A Nanobody Against a DUF4873 Domain

An arginine stands out from one strand of the DUF4873 domain-containing protein of Actinomycetes, offering a binder both a positive charge and a long stem to lean against. Around it lie a second arginine, a patch of aromatic rings and a loop bearing proline and tryptophan.

Target sequence: MIDIPTELVPAPDYSGPAVLDVPGAEVPVRVTLSGHLDPIDGRFHWYGRITADPGAELPDPGRGQVTLILPDGSAAAGRLQERDPWGNLRIVGVGAPPFAPEIR

Starting nanobody: QVQLVESGGGLVQAGGSLRLSCAASGSTYSIDYMGWYRQAPGKERELVAAIDSADGSTYYADSVKGRFTISRDNAKNTVYLQMNSLKPEDTAVYYCAADTLYPSKKYWGQGTQVTVSS

Predicted starting complex, target first:
């Protein structure tokens, strides 16, 4: 029993491990990230979901900037958003993303 | 911009069933999860059930576990709430919501009334 969507969900630009660098801690996480160049402001916007490993706890979203670091050392600043019903966090950022954007 | 169209509310006797539907349209590729909230008169809006767009994981409020089931038609960006063994306490306006990654925002439907009579 397989549902096939009428519109394909775009693959994320990055899916995998990362480190969430917050004041006082570096938290290993898994992320899915995407982004695009926004034609209105001319800036690259990136965003995604941050998931804790089983049994781990994500930090509460603060008002300040955080850094997301990928395994190759690439990093970018972003801001955390409120939790979803399962306790994941959303991150948003403007400017150079921590990943190489996919062409497709 | 996400538009949400709800249907399926109505009047039902206690112990009965209803099935709510919510179709999402517009820029739906950015939907992170969808859910159903309800608001009874004089009470705050509360999350009833949610379904993750990526892996289909579900969440239920304790008050509805075992009686309500959320599901999604992957082909149509439509979610359903099957409500069984309805109680007068389930009487509320039920709202569909879609929470998007970009822009980071929650969109609401107009609500559908569910009334459970004893």
């Amino acid at each position: 029993m397989i549902d096939i969507p009428t519109e394909l969900v775009p693959a994320p630009d990055y899916s995998g491990p990362a480190v969430l660098d917050v004041p006082g801690a570096e938290v290993p996480v898994r992320v899915t990230l995407s982004g695009h160049l926004d034609p209105i402001d001319g800036r690259f916007h990136w965003y995604g979901r941050i998931t804790a490993d089983p049994g781990a706890e994500l930090p509460d979203p603060g008002r300040g900037q955080v850094t997301l670091i990928l395994p190759d050392g690439s990093a970018a600043a972003g801001r955390l958003q409120e939790r979803d019903p399962w306790g994941n966090l959303r991150i948003v950022g403007v400017g150079a993303p921590p990943f190489a954007p996919e062409i497709r | 911009q996400v538009q949400l169209v709800e249907s399926g509310g109505g009047l039902v006797q206690a112990g009965g069933s209803l099935r709510l539907s919510c179709a999402a349209s517009g820029s739906t590729y950015s939907i992170d999860y969808m859910g159903w909230y309800r608001q009874a008169p004089g009470k705050e809006r509360e999350l009833v059930a949610a379904i993750d767009s990526a892996d289909g994981s579900t969440y239920y409020a304790d008050s509805v576990k075992g009686r309500f089931t959320i599901s999604r038609d992957n082909a149509k960006n439509t979610v359903y709430l099957q409500m069984n063994s309805l109680k007068p306490e389930d009487t509320a306006v039920y709202y569909c919501a879609a929470d998007t990654l970009y822009p980071s925002k929650k969109y609401w439907g107009q609500g559908t009334q569910v009334t459970v009579s004893s």

All structures and outcomes here were computed, with each effect judged by comparing predicted interfaces, and none was measured. Residues are numbered sequentially along each chain, without an antibody numbering scheme. Every mutation was made in the nanobody, on the best design so far, called the incumbent.

Trial 1 made D32Y in CDR1. The aspartate formed salt bridges with target R49 and R90 and a backbone hydrogen bond to R49, but lay near the like charge of target D84. Predicted affinity turned out lower. The tyrosine rested against all three residues and hydrogen-bonded to D84, which apparently did not repay the loss of the aspartate's polar contacts.

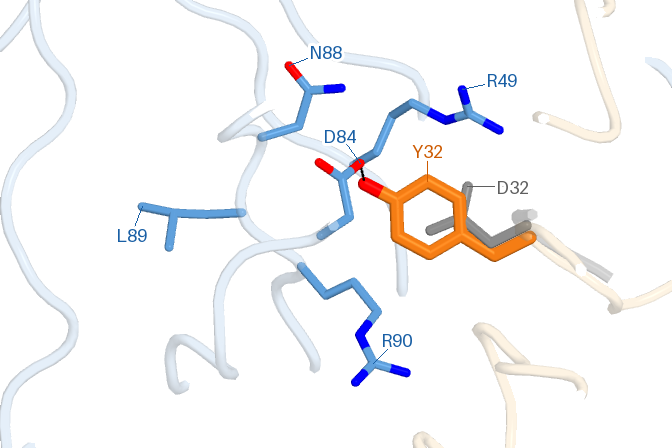
D32Y near target R49, D84 and R90, with the old side chain in gray, the new one in orange and target residues in blue. The close-ups each come from a single predicted structure, whose polar contacts are dashed; the discussion ignores those that don't recur across predictions.

Trial 2 combined Y33V in CDR1 with S57D in CDR2. Y33 lay against target D84, P85 and W86, while S57 only grazed W86. Together, the mutations appeared to disfavor binding strongly in the model. V33 no longer reached D84, and D57 remained marginal. Losing the broad ring is a plausible cause, although the added charge may have contributed.

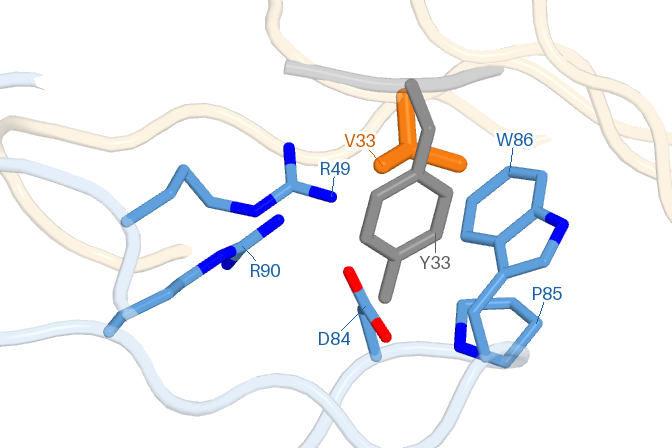
Y33V beside target D84, P85 and W86.

Trial 3 tried D32Q, replacing the aspartate between the target's arginines with a neutral amide. It was predicted to be neutral for binding. Glutamine gave up the salt bridges but hydrogen-bonded to R90. Relief of the repulsion from D84 may have helped offset the loss.

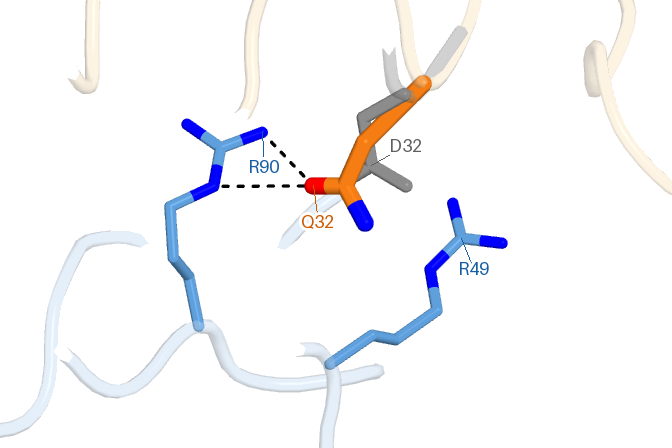
D32Q with target R49 and R90.

Trial 4 made T28I, at a CDR1 position with no steady contact with the target. The modelled nanobody gripped about as well as before. Isoleucine found no lasting partner either, so its hydrophobic surface presumably had nothing to act on. The starting design remained the incumbent.

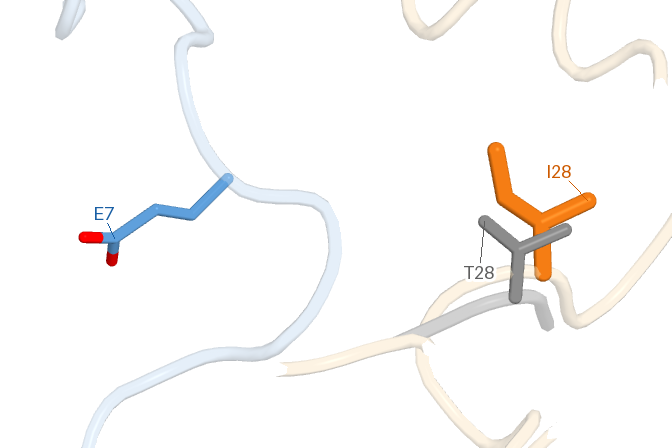
T28I with target E7.

Trial 5 made D32N, keeping the shape of the arginine-bridging aspartate without its charge. In silico, this looked like a downgrade. Asparagine hydrogen-bonded to target R49 but did not engage R90. Since glutamine was tolerated, lost charge alone cannot explain the result, and a polar link to R90 may be what mattered.

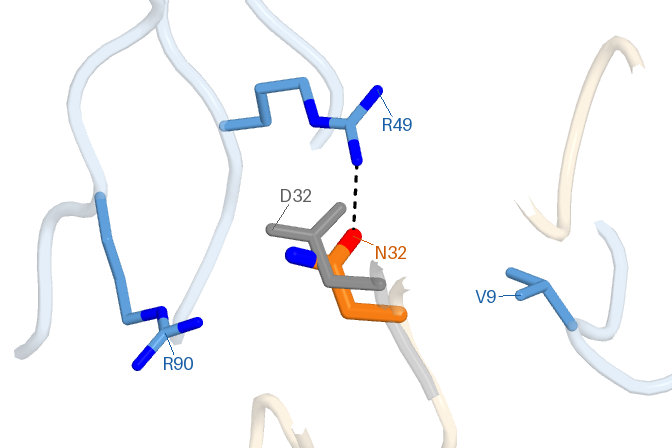
D32N with target V9, R49 and R90.

Trial 6 made Y102S in CDR3. The tyrosine nestled against target H36, H45 and Y47 and hydrogen-bonded to D38. The variant was predicted to bind far less tightly than the incumbent. Serine touched and hydrogen-bonded to Y47 alone, and binder S104 lost its hydrogen bond to R90. So small a side chain probably left the aromatic patch uncovered.

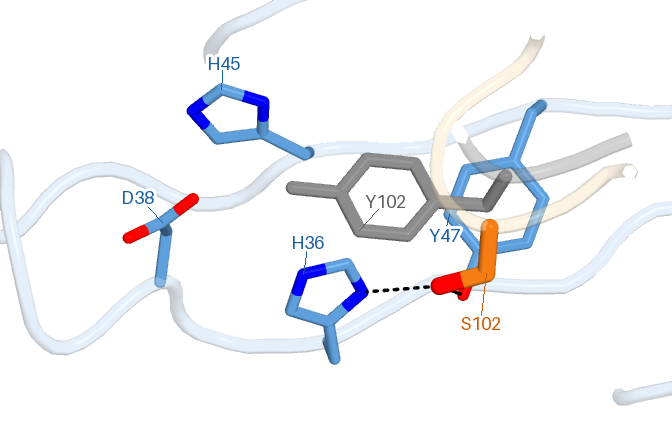
Y102S among target H36, D38, H45 and Y47.

Trial 7 made D99Q, at a CDR3 aspartate that formed a salt bridge with target R90. Computed affinity fell. Glutamine made no steady contact, and the hydrogen bonds to R90 from binder S104 and the T100 backbone also disappeared. The salt bridge may therefore have held the arginine in place for its other partners.

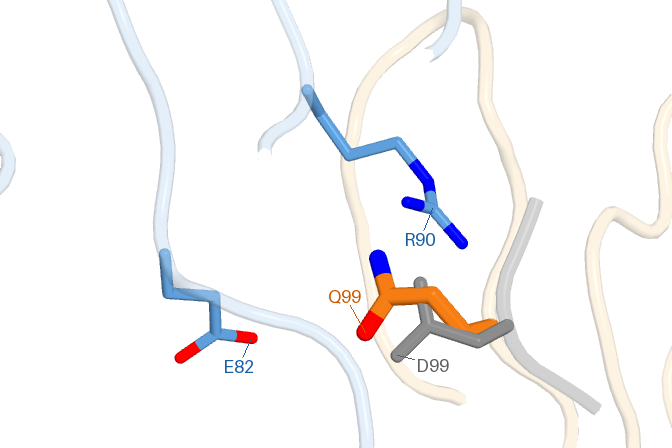
D99Q with target E82 and R90.

Trial 8 paired S57F with T58A in CDR2. S57 scarcely reached target W86, whereas T58 made a backbone hydrogen bond to it. The pair appeared to favor binding in the model, and both mutations passed into a new incumbent. F57 settled against W86, and A58 kept the backbone bond. Ring-to-ring contact is an attractive explanation, but neither mutation was tested alone.

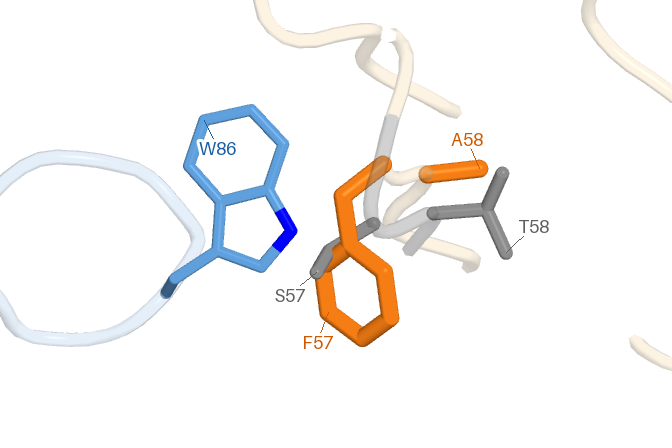
S57F and T58A beside target W86.

Trial 9 made Y102V. In the new incumbent, the tyrosine still lay against target H36, H45 and Y47 and hydrogen-bonded to H45 as well as D38. The mutation was predicted to be highly detrimental. Valine touched only H36 and Y47, and binder L101 lost contact with target G48. A short hydrophobic branch seemingly could not replace a long ring with a polar tip.

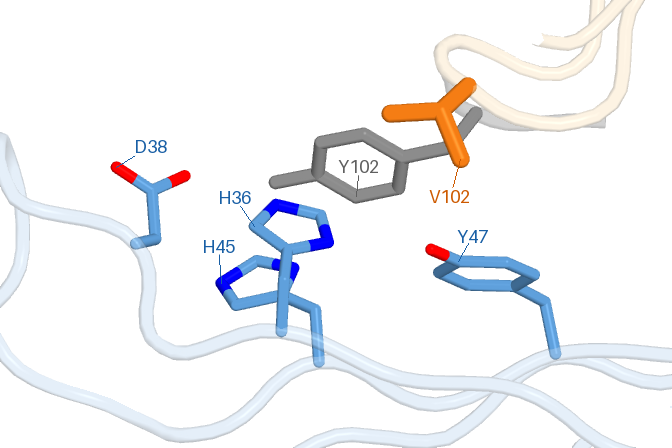
Y102V among target H36, D38, H45 and Y47.

Trial 10 made L101W, enlarging a CDR3 residue that rested on target G48 and R90. The modelled nanobody gripped better, and W101 joined F57 and A58 in the incumbent. Tryptophan extended the contact to target Y47 and R49, although binder Y102 lost its hydrogen bond to H45. Glycine has no side chain, so G48 probably left room for a flat indole to lie across the strand and against the arginine stems.

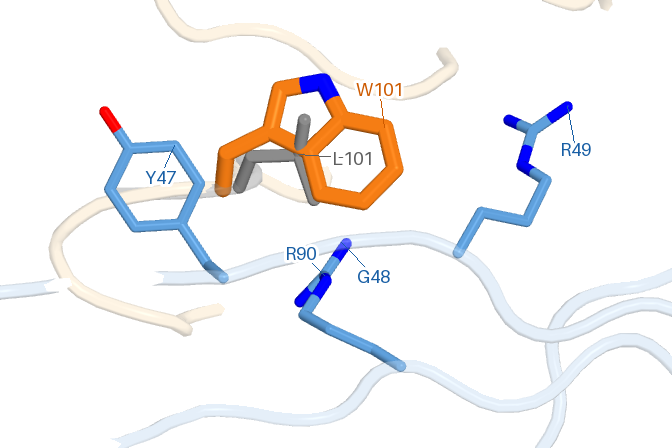
L101W with target Y47, G48, R49 and R90.

Trial 11 made Y102F, removing the hydroxyl from the ring that sat among target H36, H45 and Y47 and hydrogen-bonded to D38. The calculation indicated a step down in binding. Phenylalanine touched all these residues but could not make the hydrogen bond. That bond thus seemed valuable, although the penalty was milder than with serine or valine.

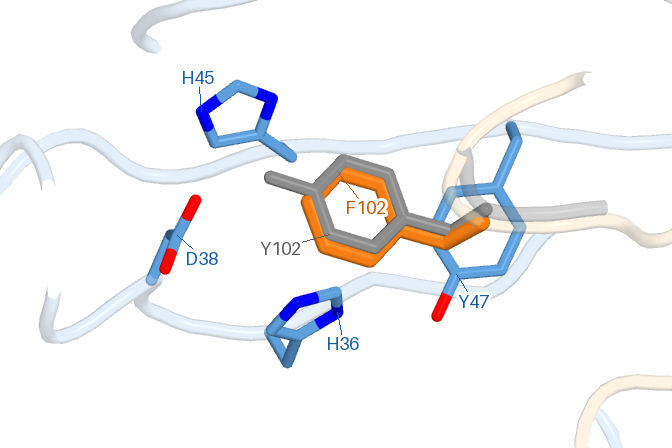
Y102F among target H36, D38, H45 and Y47.

Trial 12 combined W101F with Y102W. W101 spanned target Y47, G48, R49 and R90, while Y102 occupied the aromatic patch beside D38. The variant was expected to bind far more weakly than the incumbent. F101 kept only Y47 and R90, W102 covered the patch but hydrogen-bonded to H36 instead of D38, and the nanobody shifted on the target. Either mutation, or both, could have been responsible.

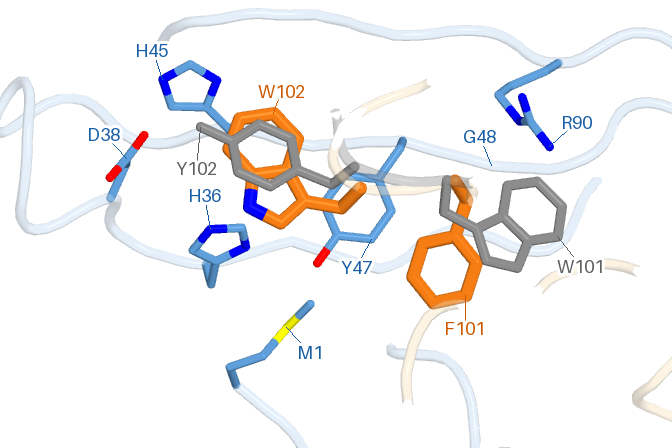
W101F and Y102W with target H36, D38, H45, Y47, G48 and R90.

Trial 13 made Y33H, changing the ring that lay along target D84, P85 and W86. Predicted affinity turned out much lower. Histidine touched the same residues, but binder D32 again lay close to the like charge of D84, and binder S104 lost a hydrogen bond that it made to target Q81 in the incumbent. The smaller, more polar ring may have seated the nanobody less well, though the contacts hardly explain so large a drop.

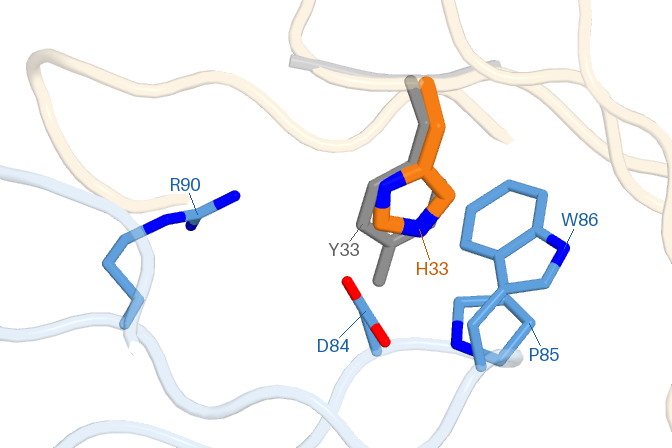
Y33H with target D84, P85, W86 and R90.

Trial 14 paired Y59F in CDR2 with S104R in CDR3. Y59 leaned on target P85 and W86, and S104 hydrogen-bonded to Q81 and R90. In the model, the pair appeared to disfavor binding severely. The nanobody could not be placed reliably, so no new contacts could be read. An arginine beside R90 might be crowded and repelled, but the lost hydroxyl at 59 cannot be excluded as a cause.

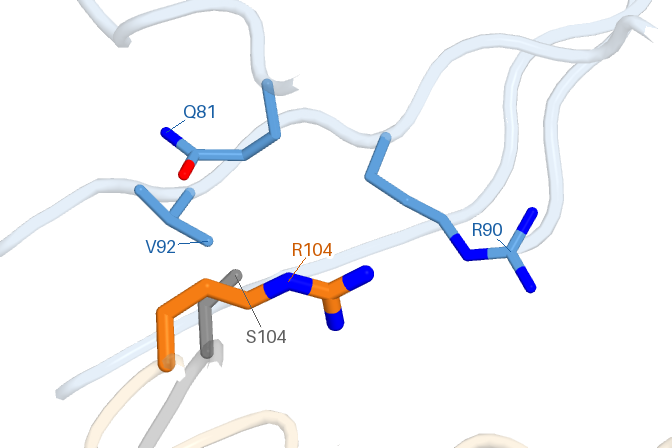
S104R with target Q81, R90 and V92.

Trial 15 made Y102H, putting a smaller ring where tyrosine met target H36, D38, H45 and Y47. This was predicted to be very damaging to binding. Histidine touched H36 and Y47 and hydrogen-bonded to H36, but missed H45 and D38. Like serine and valine, it was probably too short to span the patch.

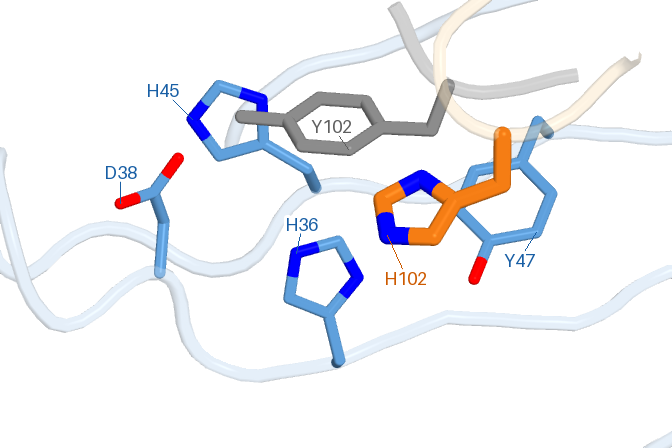
Y102H among target H36, D38, H45 and Y47.

Trial 16 made S104L, at the serine that hydrogen-bonded to target Q81 and R90. The modelled grip was far worse. Leucine merely rested against Q81, with both hydrogen bonds gone, suggesting that a small polar group suits this spot better than hydrophobic bulk.

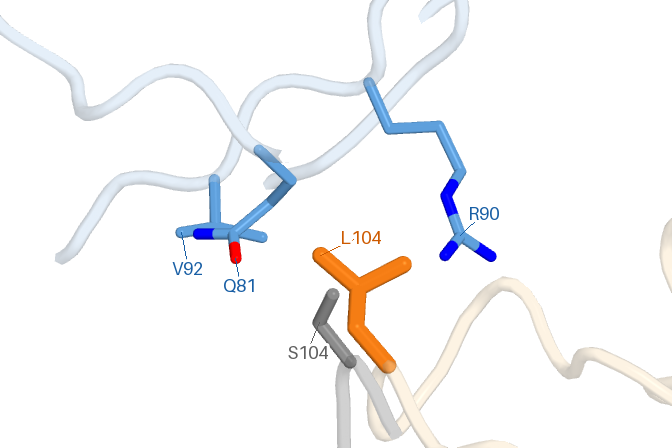
S104L with target Q81, R90 and V92.

Trial 17 combined D32Y with S104P, replacing the aspartate that bridged target R49 and R90 and the serine bonded to Q81 and R90. In silico, this looked like a major downgrade. Y32 repeated its contacts from trial 1, P104 touched only target V92, and binder F57 came away from W86. Both mutations removed polar partners from R90, a likely cost that could not be divided between them.

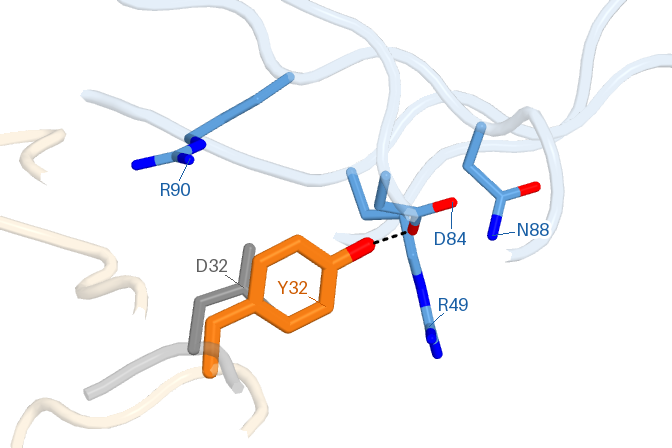
D32Y with target R49, D84, N88 and R90.

Trial 18 made A58M, at the CDR2 residue whose backbone hydrogen-bonded to target W86. The variant was predicted to bind about as tightly as the incumbent and was not retained. Methionine kept that bond and added no contact, as expected of a position that acts through its main chain.

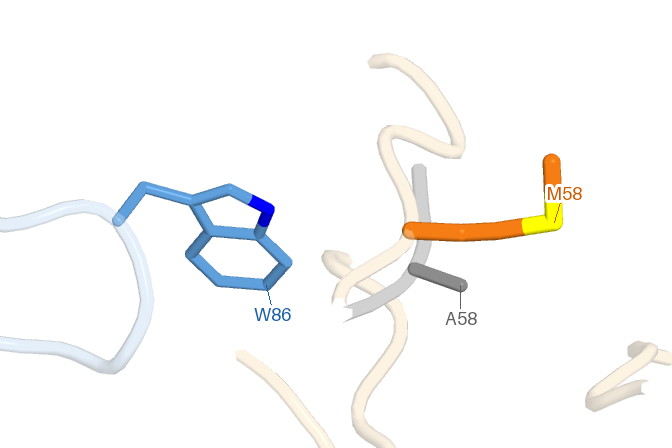
A58M beside target W86.

The best design overall was that of trial 10, carrying S57F, T58A and L101W. Its interface was modelled with confidence, and it was predicted to bind better than the starting nanobody.

Final sequence: QVQLVESGGGLVQAGGSLRLSCAASGSTYSIDYMGWYRQAPGKERELVAAIDSADGFAYYADSVKGRFTISRDNAKNTVYLQMNSLKPEDTAVYYCAADTWYPSKKYWGQGTQVTVSS

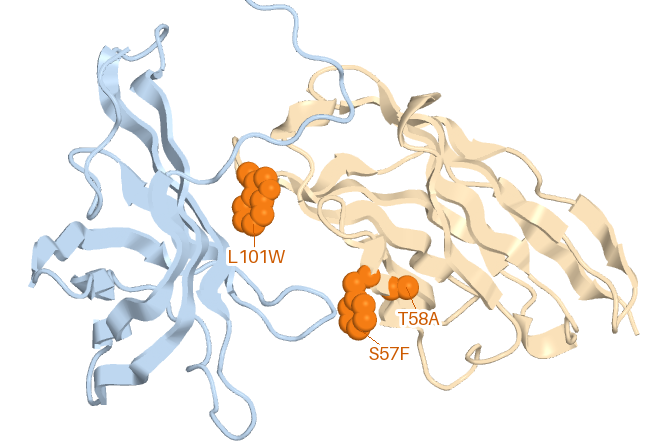
The final complex, with the target in pale blue, the nanobody in pale orange and the side chains that differ from the start as orange spheres.

The predictions favor a binder that surrounds target R90 with polar partners: aspartate at 99, serine at 104, the backbone of 100, and aspartate or glutamine at 32. Over the target's strands, they favor tryptophan at binder position 101, lying across G48, and tyrosine at 102, covering H36, H45 and Y47 while reaching D38. At the target's P85 and W86 loop, they favor tyrosine at 33 and, less certainly, phenylalanine at 57. Binder L47, A50 and Y59 also lined this loop, and D52 paired with target R49, but none was tested alone.

The changes to avoid, by these predictions, are shortening 102 or removing its hydroxyl, shrinking the ring at 33, replacing the acid at 99 with an amide, putting hydrophobic bulk at 104, and placing tyrosine or asparagine at 32. Positions 28 and 58 accepted larger hydrophobic side chains with no predicted gain.